# Review of minibinder variants against a bacterial DUF2750 domain-containing protein

The surface that the binder covered on this bacterial DUF2750 domain-containing protein comprised a glycine-containing loop, a helical face bearing both acidic and hydrophobic side chains, and parts of the neighboring strands. The binder was a minibinder of 72 residues. Every structure and binding outcome here came from computation rather than experiment.

Target sequence: MELRVRMGQSASQAAAFYKEVGSSGKLWTCKDAGGVPAPLKSNGQRAMPFWSSLSRVQKIIDTVSDYRKFEPYELTWSAFVTDWAPGLKKDGLLVGINWSGIYATGYDLDVSDVIANTSYHAKKFT

Starting binder sequence: MKTYKATLFYRDSKTGAEDSAPATVYLEDFRFEAIDDRLTPVGFWLRVELPDGALRYFGPKDVVAVRVEEKQ

In the starting model, the binder's sixth strand ran along the target loop from Asp32 to Ala38, while binder loops and the fifth strand faced the helical stretch from Asp83 to Asp91. Each step was made in, and compared with, the parent sequence, meaning the best design up to that point.

Step 1. On this prediction, p.Leu55Arg made binding no different. Binder Leu55, in the sixth strand, had rested against target Arg46. Arginine kept that contact and formed a salt bridge with target Asp91, but also set a positive charge beside Arg46. Elsewhere, binder Tyr10 met target Ala33, and binder Tyr57 hydrogen-bonded to Asp91. Repulsion may have offset these gains, and leucine was retained.

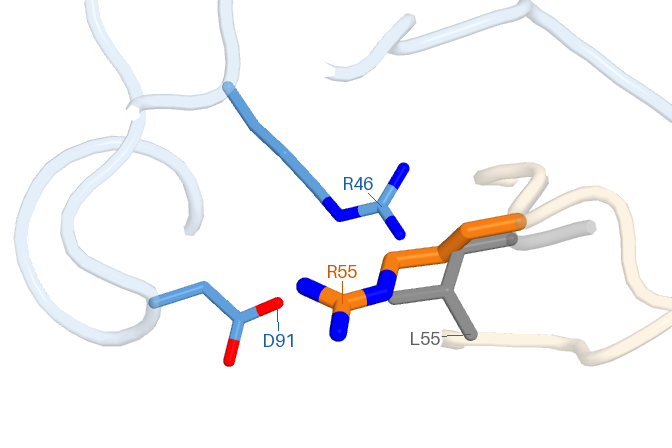
Close-up of p.Leu55Arg, with the old side chain in gray, the new one in orange, and target Arg46 and Asp91 in blue. Throughout, dashed lines are the polar contacts of just the one model drawn; a bond that most other predictions lack is treated as absent in the text.

Step 2. The change p.Arg56Met amounted to a downgrade in predicted binding. Binder Arg56, also in the sixth strand, had formed a salt bridge with target Asp32, hydrogen-bonded to the Gly35 backbone, and lain against Gly34, Gly35, Pro37 and Phe70. The variant could not be placed reliably on the target, plausibly because methionine's uncharged side chain can supply neither polar interaction. Arginine stayed.

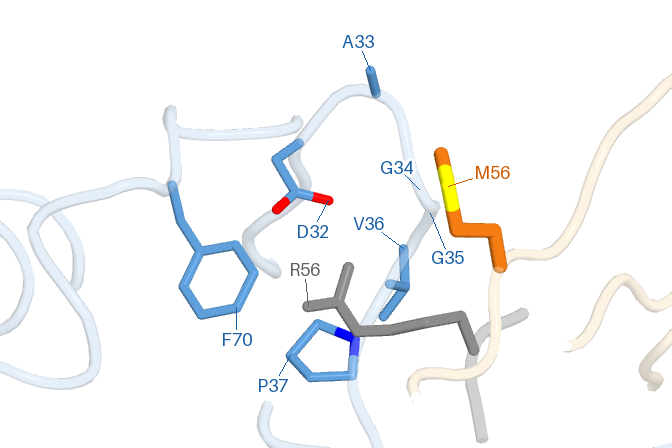
The p.Arg56Met variant laid onto the parent's pose, with target Asp32 through Pro37 and Phe70.

Step 3. With p.Trp45Phe + p.Lys61Asp, the design ranked below the parent sequence in expected binding. Binder loop residue Trp45 had nestled among target Met48, Trp84, Gly87, Leu88, Asp91 and Leu93, whereas binder Lys61 only grazed target Asp83. A smaller ring might have left a gap, and a new carboxylate might have repelled Asp83. The variant's placement was uncertain, so neither idea could be checked, and both changes were dropped.

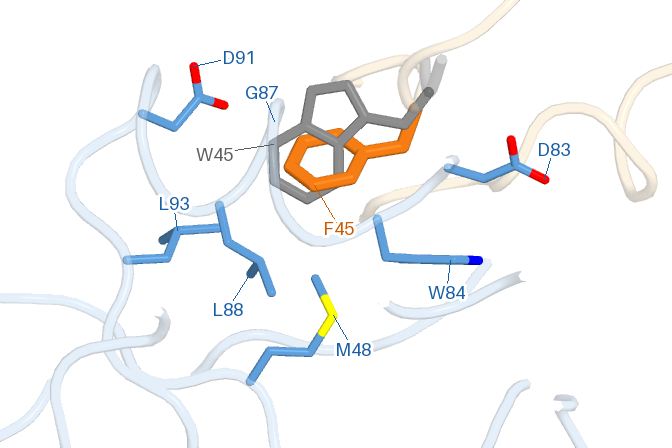
The p.Trp45Phe site among target Met48, Asp83, Trp84, Gly87, Leu88, Asp91 and Leu93.

Step 4. Placed in the parent sequence, p.Arg56Leu + p.Phe58Ile seemed unfavorable to modelled binding. Binder Arg56 and Phe58 had both covered target Gly34 and Gly35, where the absence of side chains leaves backbone accessible to flat groups. Branched aliphatic residues may have fitted poorly there, and leucine could not pair with target Asp32. No dependable complex emerged, and the pair was set aside.

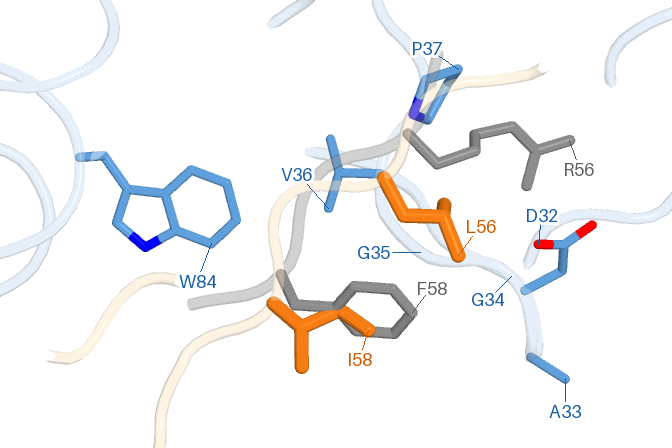
The p.Arg56Leu + p.Phe58Ile variant superimposed on the parent's pose, with target Asp32 through Pro37 and Trp84.

Step 5. As computed, p.Ser13Phe + p.Asp62Phe made binding weaker. Both positions lay in binder loops: Ser13 had hydrogen-bonded to target Glu71, and Asp62 had touched and hydrogen-bonded to target Tyr73. Phenylalanine adds bulk and can make neither bond, which may explain the result, although the variant's own contacts were unresolved. Neither change was kept.

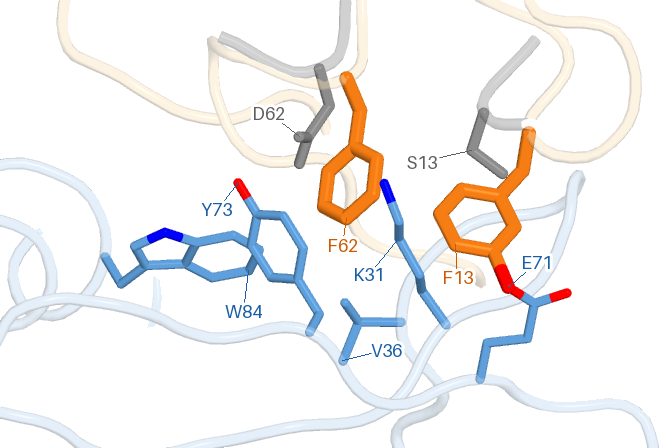
Close-up of p.Ser13Phe + p.Asp62Phe with target Lys31, Val36, Glu71, Tyr73 and Trp84.

Step 6. The pair p.Leu55Asp + p.Asp62Leu read as a downgrade to predicted binding. It put a charge where binder Leu55 had leaned on target Arg46, and removed the carboxylate through which binder Asp62 had bonded to target Tyr73. An aspartate near an arginine might look attractive, but there was no trustworthy arrangement in which to examine it. Either change could have been responsible, and both were discarded.

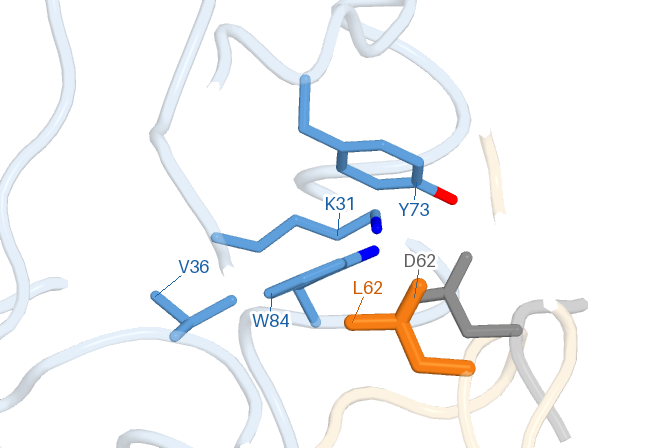
The p.Asp62Leu site beside target Lys31, Val36, Tyr73 and Trp84.

Step 7. With p.Arg47Tyr, the design fell below the parent sequence as a predicted binder. Binder Arg47, in the fifth strand, had formed a salt bridge with Asp91 on the target helix. The tyrosine variant had no well-defined position on the target. Because this change came alone, it suggested that the charge pair mattered, and arginine was retained.

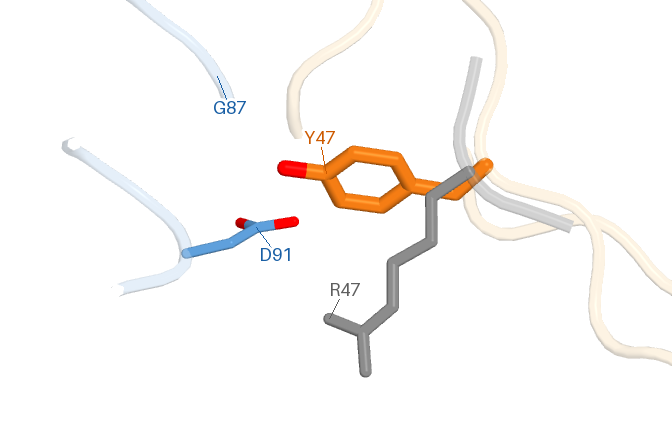
The p.Arg47Tyr variant overlaid on the parent's pose, with target Gly87 and Asp91.

Step 8. In the parent sequence, p.Leu50Asp + p.Phe58Met appeared unfavorable to computed binding. Binder Leu50, in the fifth strand, had only brushed target Gly34, while binder Phe58 lay across Gly34 and Gly35. Aspartate generally suits strands poorly, and methionine lacks a flat ring, so either could have unsettled this patch. The complex was too uncertain to distinguish them, and neither went forward.

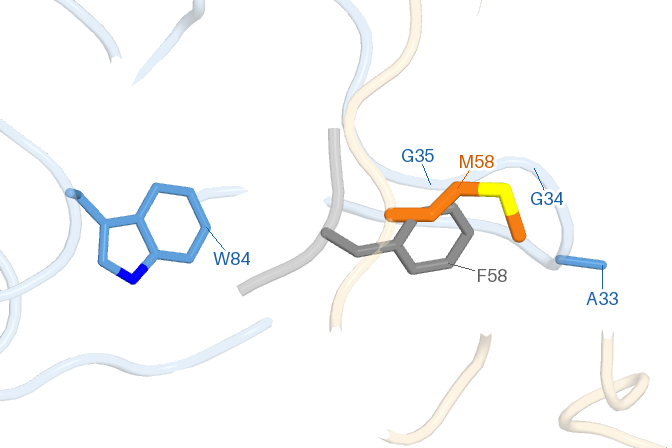
Close-up of p.Phe58Met with target Ala33, Gly34, Gly35 and Trp84.

Step 9. On this prediction, p.Trp45Tyr made binding stronger. Binder Tyr45 gave up tryptophan's contacts with target Met48 and Leu93 but stayed against Trp84, Gly87, Leu88 and Asp91. It added hydrogen bonds to Asp91 and to the backbone of Gly87 and Leu88, plus a backbone-to-backbone bond with Asp83. Binder Phe44 also reached target Asp83, and binder Asp29 no longer sat near the like charge of Asp91. This partly polar pocket apparently preferred a ring bearing a hydroxyl. The variant became the parent sequence.

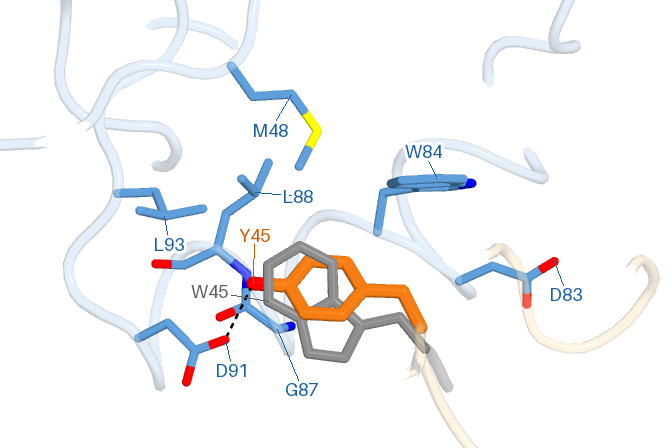
The p.Trp45Tyr site among target Met48, Asp83, Trp84, Gly87, Leu88, Asp91 and Leu93.

Step 10. The change p.Tyr45Met counted as a downgrade to modelled binding. Methionine fitted against target Met48, Trp84, Gly87 and Leu88 but made none of tyrosine's hydrogen bonds, and binder Phe44 lost touch with target Asp83. This supported the inference that hydrophobic filling met only part of the pocket's needs. Tyrosine remained.

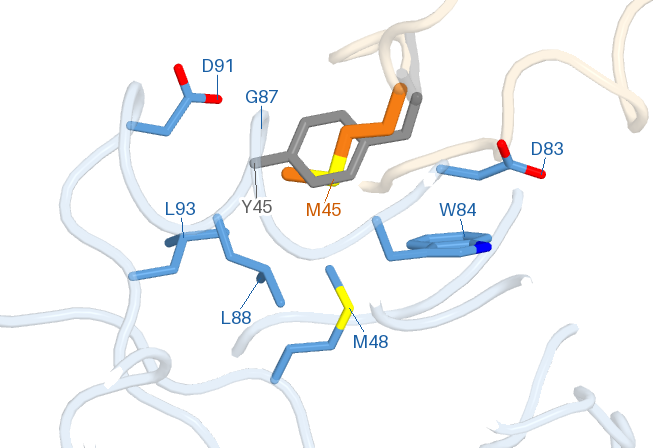
Close-up of p.Tyr45Met with target residues including Met48, Trp84, Gly87, Leu88 and Asp91.

Step 11. With p.Phe44Gly, the design ranked far above the parent sequence in expected binding. Binder loop residue Phe44 had covered target Asp83, Pro86, Gly87 and Lys90; glycine instead made a backbone hydrogen bond to Asp83. Binder Arg31 gained a salt bridge with Asp83, and binder Asp29 met target Gly87, though it again neared Asp91. Binder Tyr45 lost its backbone bond with Asp83 and its packing against Asp91. Removing the ring may have let the binder settle better against the helix, perhaps helped by glycine's backbone freedom. The change was carried forward.

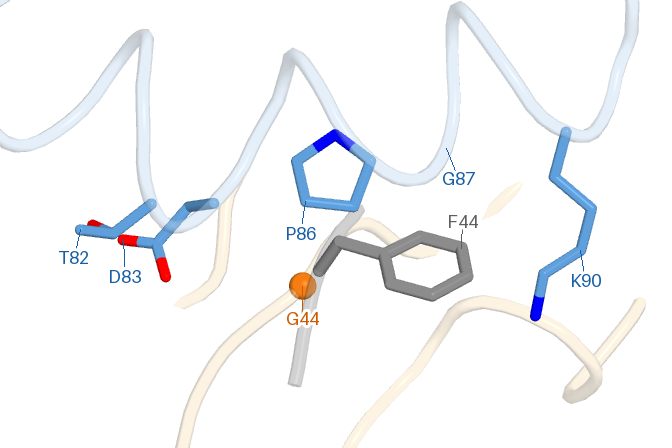
The p.Phe44Gly site beside target Thr82, Asp83, Pro86, Gly87 and Lys90.

Step 12. Introduced into the parent sequence, p.Arg56Lys seemed unfavorable to predicted binding. Lysine preserved the salt bridge with target Asp32 and lay along Gly34 through Pro37, but lost the hydrogen bond to the Gly35 backbone and the contact with Phe70. Positive charge alone apparently could not replace arginine's broad, hydrogen-bonding guanidinium group. The change was dropped.

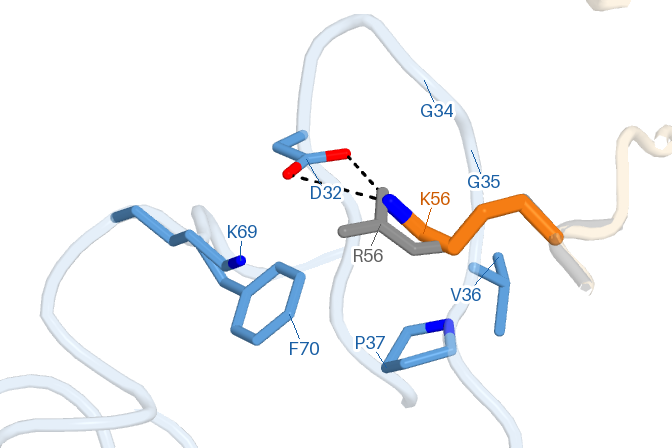
Close-up of p.Arg56Lys with target Asp32, Gly34 through Pro37, Lys69 and Phe70.

Step 13. As modelled, p.Tyr57Phe left binding about the same. At this position in the binder's sixth strand, both residues made a backbone-to-backbone hydrogen bond with target Val36 and pressed against Ala38, Met48, Trp84 and Leu93. The hydroxyl therefore seemed dispensable in this largely hydrophobic patch. The parent sequence kept tyrosine.

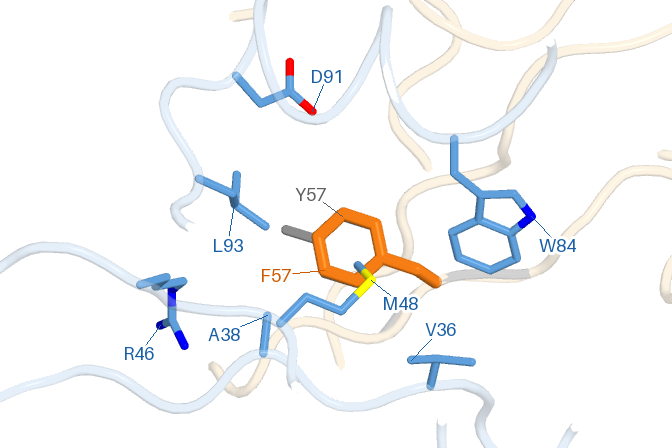
The p.Tyr57Phe site with target residues including Val36, Ala38, Met48, Trp84 and Leu93.

Step 14. The change p.Arg56Met, now made alongside binder Gly44 and Tyr45, was a large downgrade to computed binding. Methionine still lay along target Gly34 through Pro37, but the Asp32 salt bridge, the Gly35 hydrogen bond and the Phe70 contact were gone. Lysine had cost less, suggesting that the charge pair was valuable despite the nearby positive charge of target Lys69. Arginine again stayed.

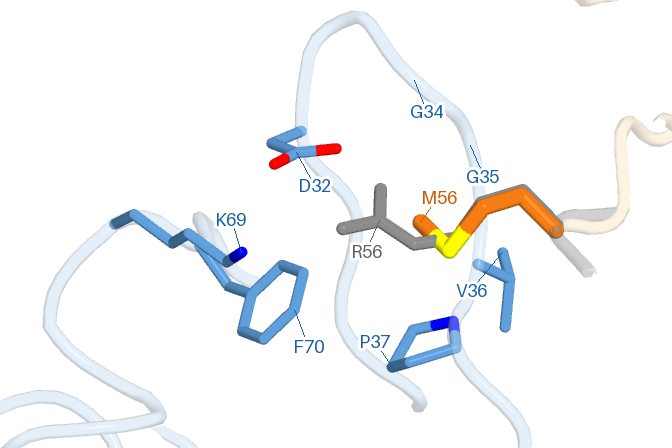
Close-up of p.Arg56Met with target Asp32, Gly34 through Pro37, Lys69 and Phe70.

Step 15. With p.Tyr57Trp, the design placed below the parent sequence in predicted binding. Tryptophan held the backbone bond with target Val36 and the contacts with Ala38, Met48 and Leu93, but touched Pro37 in place of Trp84. The larger ring may have fitted less well in a space that accepted tyrosine and phenylalanine alike. It was not adopted.

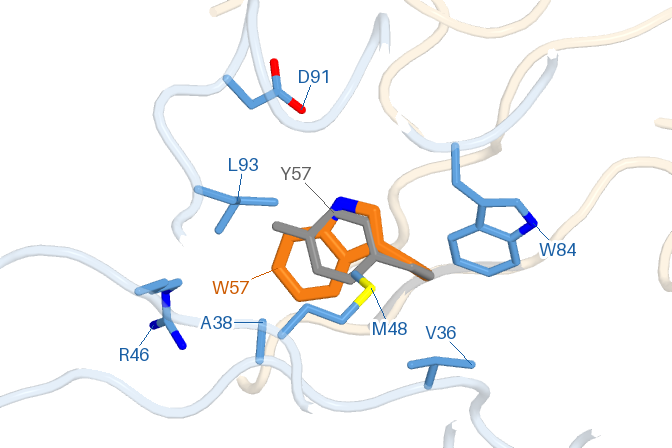
The p.Tyr57Trp site with target residues including Val36, Ala38, Met48, Trp84 and Leu93.

Step 16. In the parent sequence, p.Glu28Ser appeared inconsequential for modelled binding. Binder loop residue Glu28 had sat near the like charge of target Asp91; serine hydrogen-bonded to Asp91 and, through its backbone, to Lys90. Binder Asp29 touched target Pro86 and moved clear of Asp91, and binder Tyr45 recovered the contacts lost in step 11. However, the salt bridge from binder Arg31 to target Asp83 disappeared, possibly cancelling those gains. Glutamate was retained.

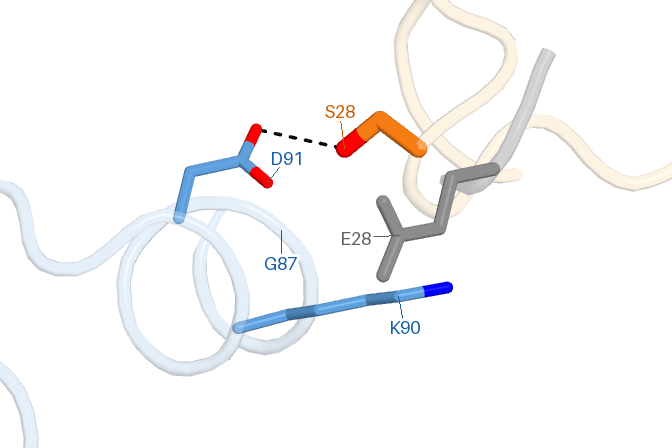
Close-up of p.Glu28Ser with target Gly87, Lys90 and Asp91.

Step 17. On this prediction, p.Pro60His made binding weaker. Both residues touched target Asp83 from a binder loop, although binder Asp62 lost its packing against target Tyr73. The contacts explained little; proline's rigid ring may have helped hold the loop in shape. Proline stayed.

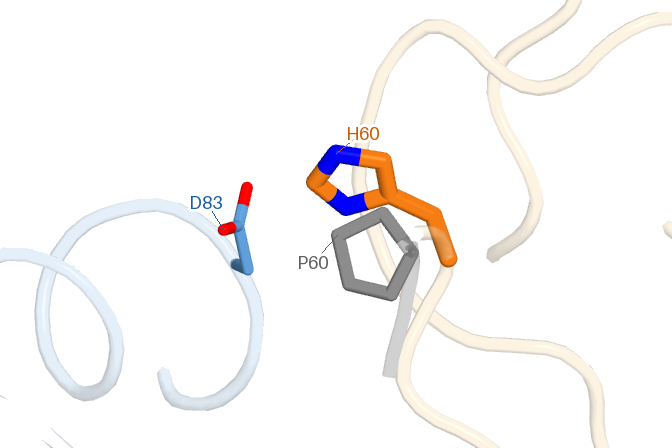
The p.Pro60His site beside target Asp83.

Step 18. The pair p.Asp19Arg + p.Leu50Trp amounted to an upgrade in expected binding. Binder Leu50 had made no consistent target contact in this parent, whereas tryptophan lay against target Gly34 and hydrogen-bonded to its backbone. Binder position 19, in the second strand, had no lasting contact before or after. Binder Ser13 regained its hydrogen bond to target Glu71 and binder Tyr45 its backbone bond with target Asp83, while binder Tyr57 lost contact with target Trp84. The indole offered the more direct explanation, but neither change was tested alone. Both were kept.

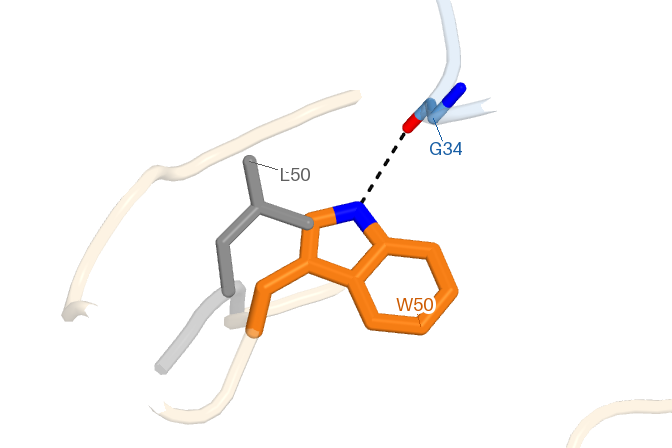
Close-up of p.Leu50Trp with target Gly34.

The best design overall came from step 18 and carried p.Asp19Arg + p.Phe44Gly + p.Trp45Tyr + p.Leu50Trp. Its predicted binding ranked far above that of the starting design, and its interface was modelled with confidence.

Final binder sequence: MKTYKATLFYRDSKTGAERSAPATVYLEDFRFEAIDDRLTPVGGYLRVEWPDGALRYFGPKDVVAVRVEEKQ

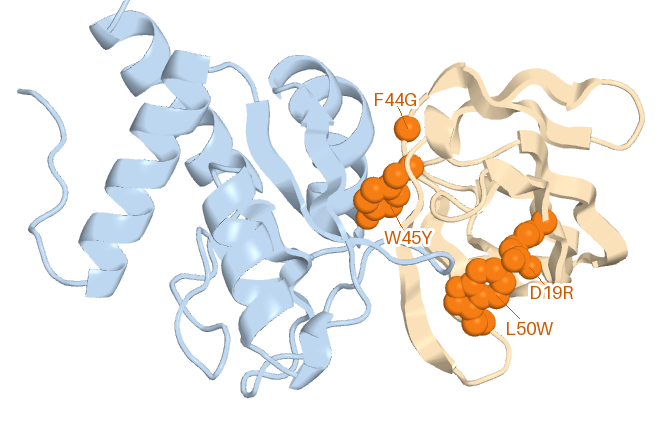
The whole final complex, with the target in pale blue, the binder in pale orange, and side chains that differ from the start as orange spheres.

Along the target loop, the predictions favored arginine at binder position 56, where it paired with target Asp32 and bonded to the Gly35 backbone. Beside it, they favored tyrosine or phenylalanine at 57, with the backbone bonded to target Val36 and the ring against Ala38, Met48 and Leu93. Binder Phe58 and Trp50 covered the target's glycines, although both positions were only varied in paired changes, and the benefit of Trp50 could not be separated from that of Arg19.

Along the target helix, the predictions favored tyrosine at binder position 45 for combined packing and hydrogen bonding, glycine over phenylalanine at 44, and arginine at 47 opposite target Asp91. Binder Arg31 supplied a further salt bridge with target Asp83, and proline was preferred to histidine at 60. With less certainty, they supported keeping polar residues at binder positions 13 and 62, where Ser13 met target Glu71 and Asp62 met Tyr73 and, in the final model, Lys31.

The predictions argued against replacing Arg56, even with lysine, exchanging Arg47 for tyrosine, enlarging the ring at 57, or relying on hydrophobic packing alone at 45. New polar contacts at binder positions 28 and 55 brought no net gain when accompanied by a lost salt bridge or a nearby like charge. Overall, they favored a binder that hydrogen-bonded to the target's exposed backbone, met its aspartates with arginines, and carried aromatic rings sized to each site.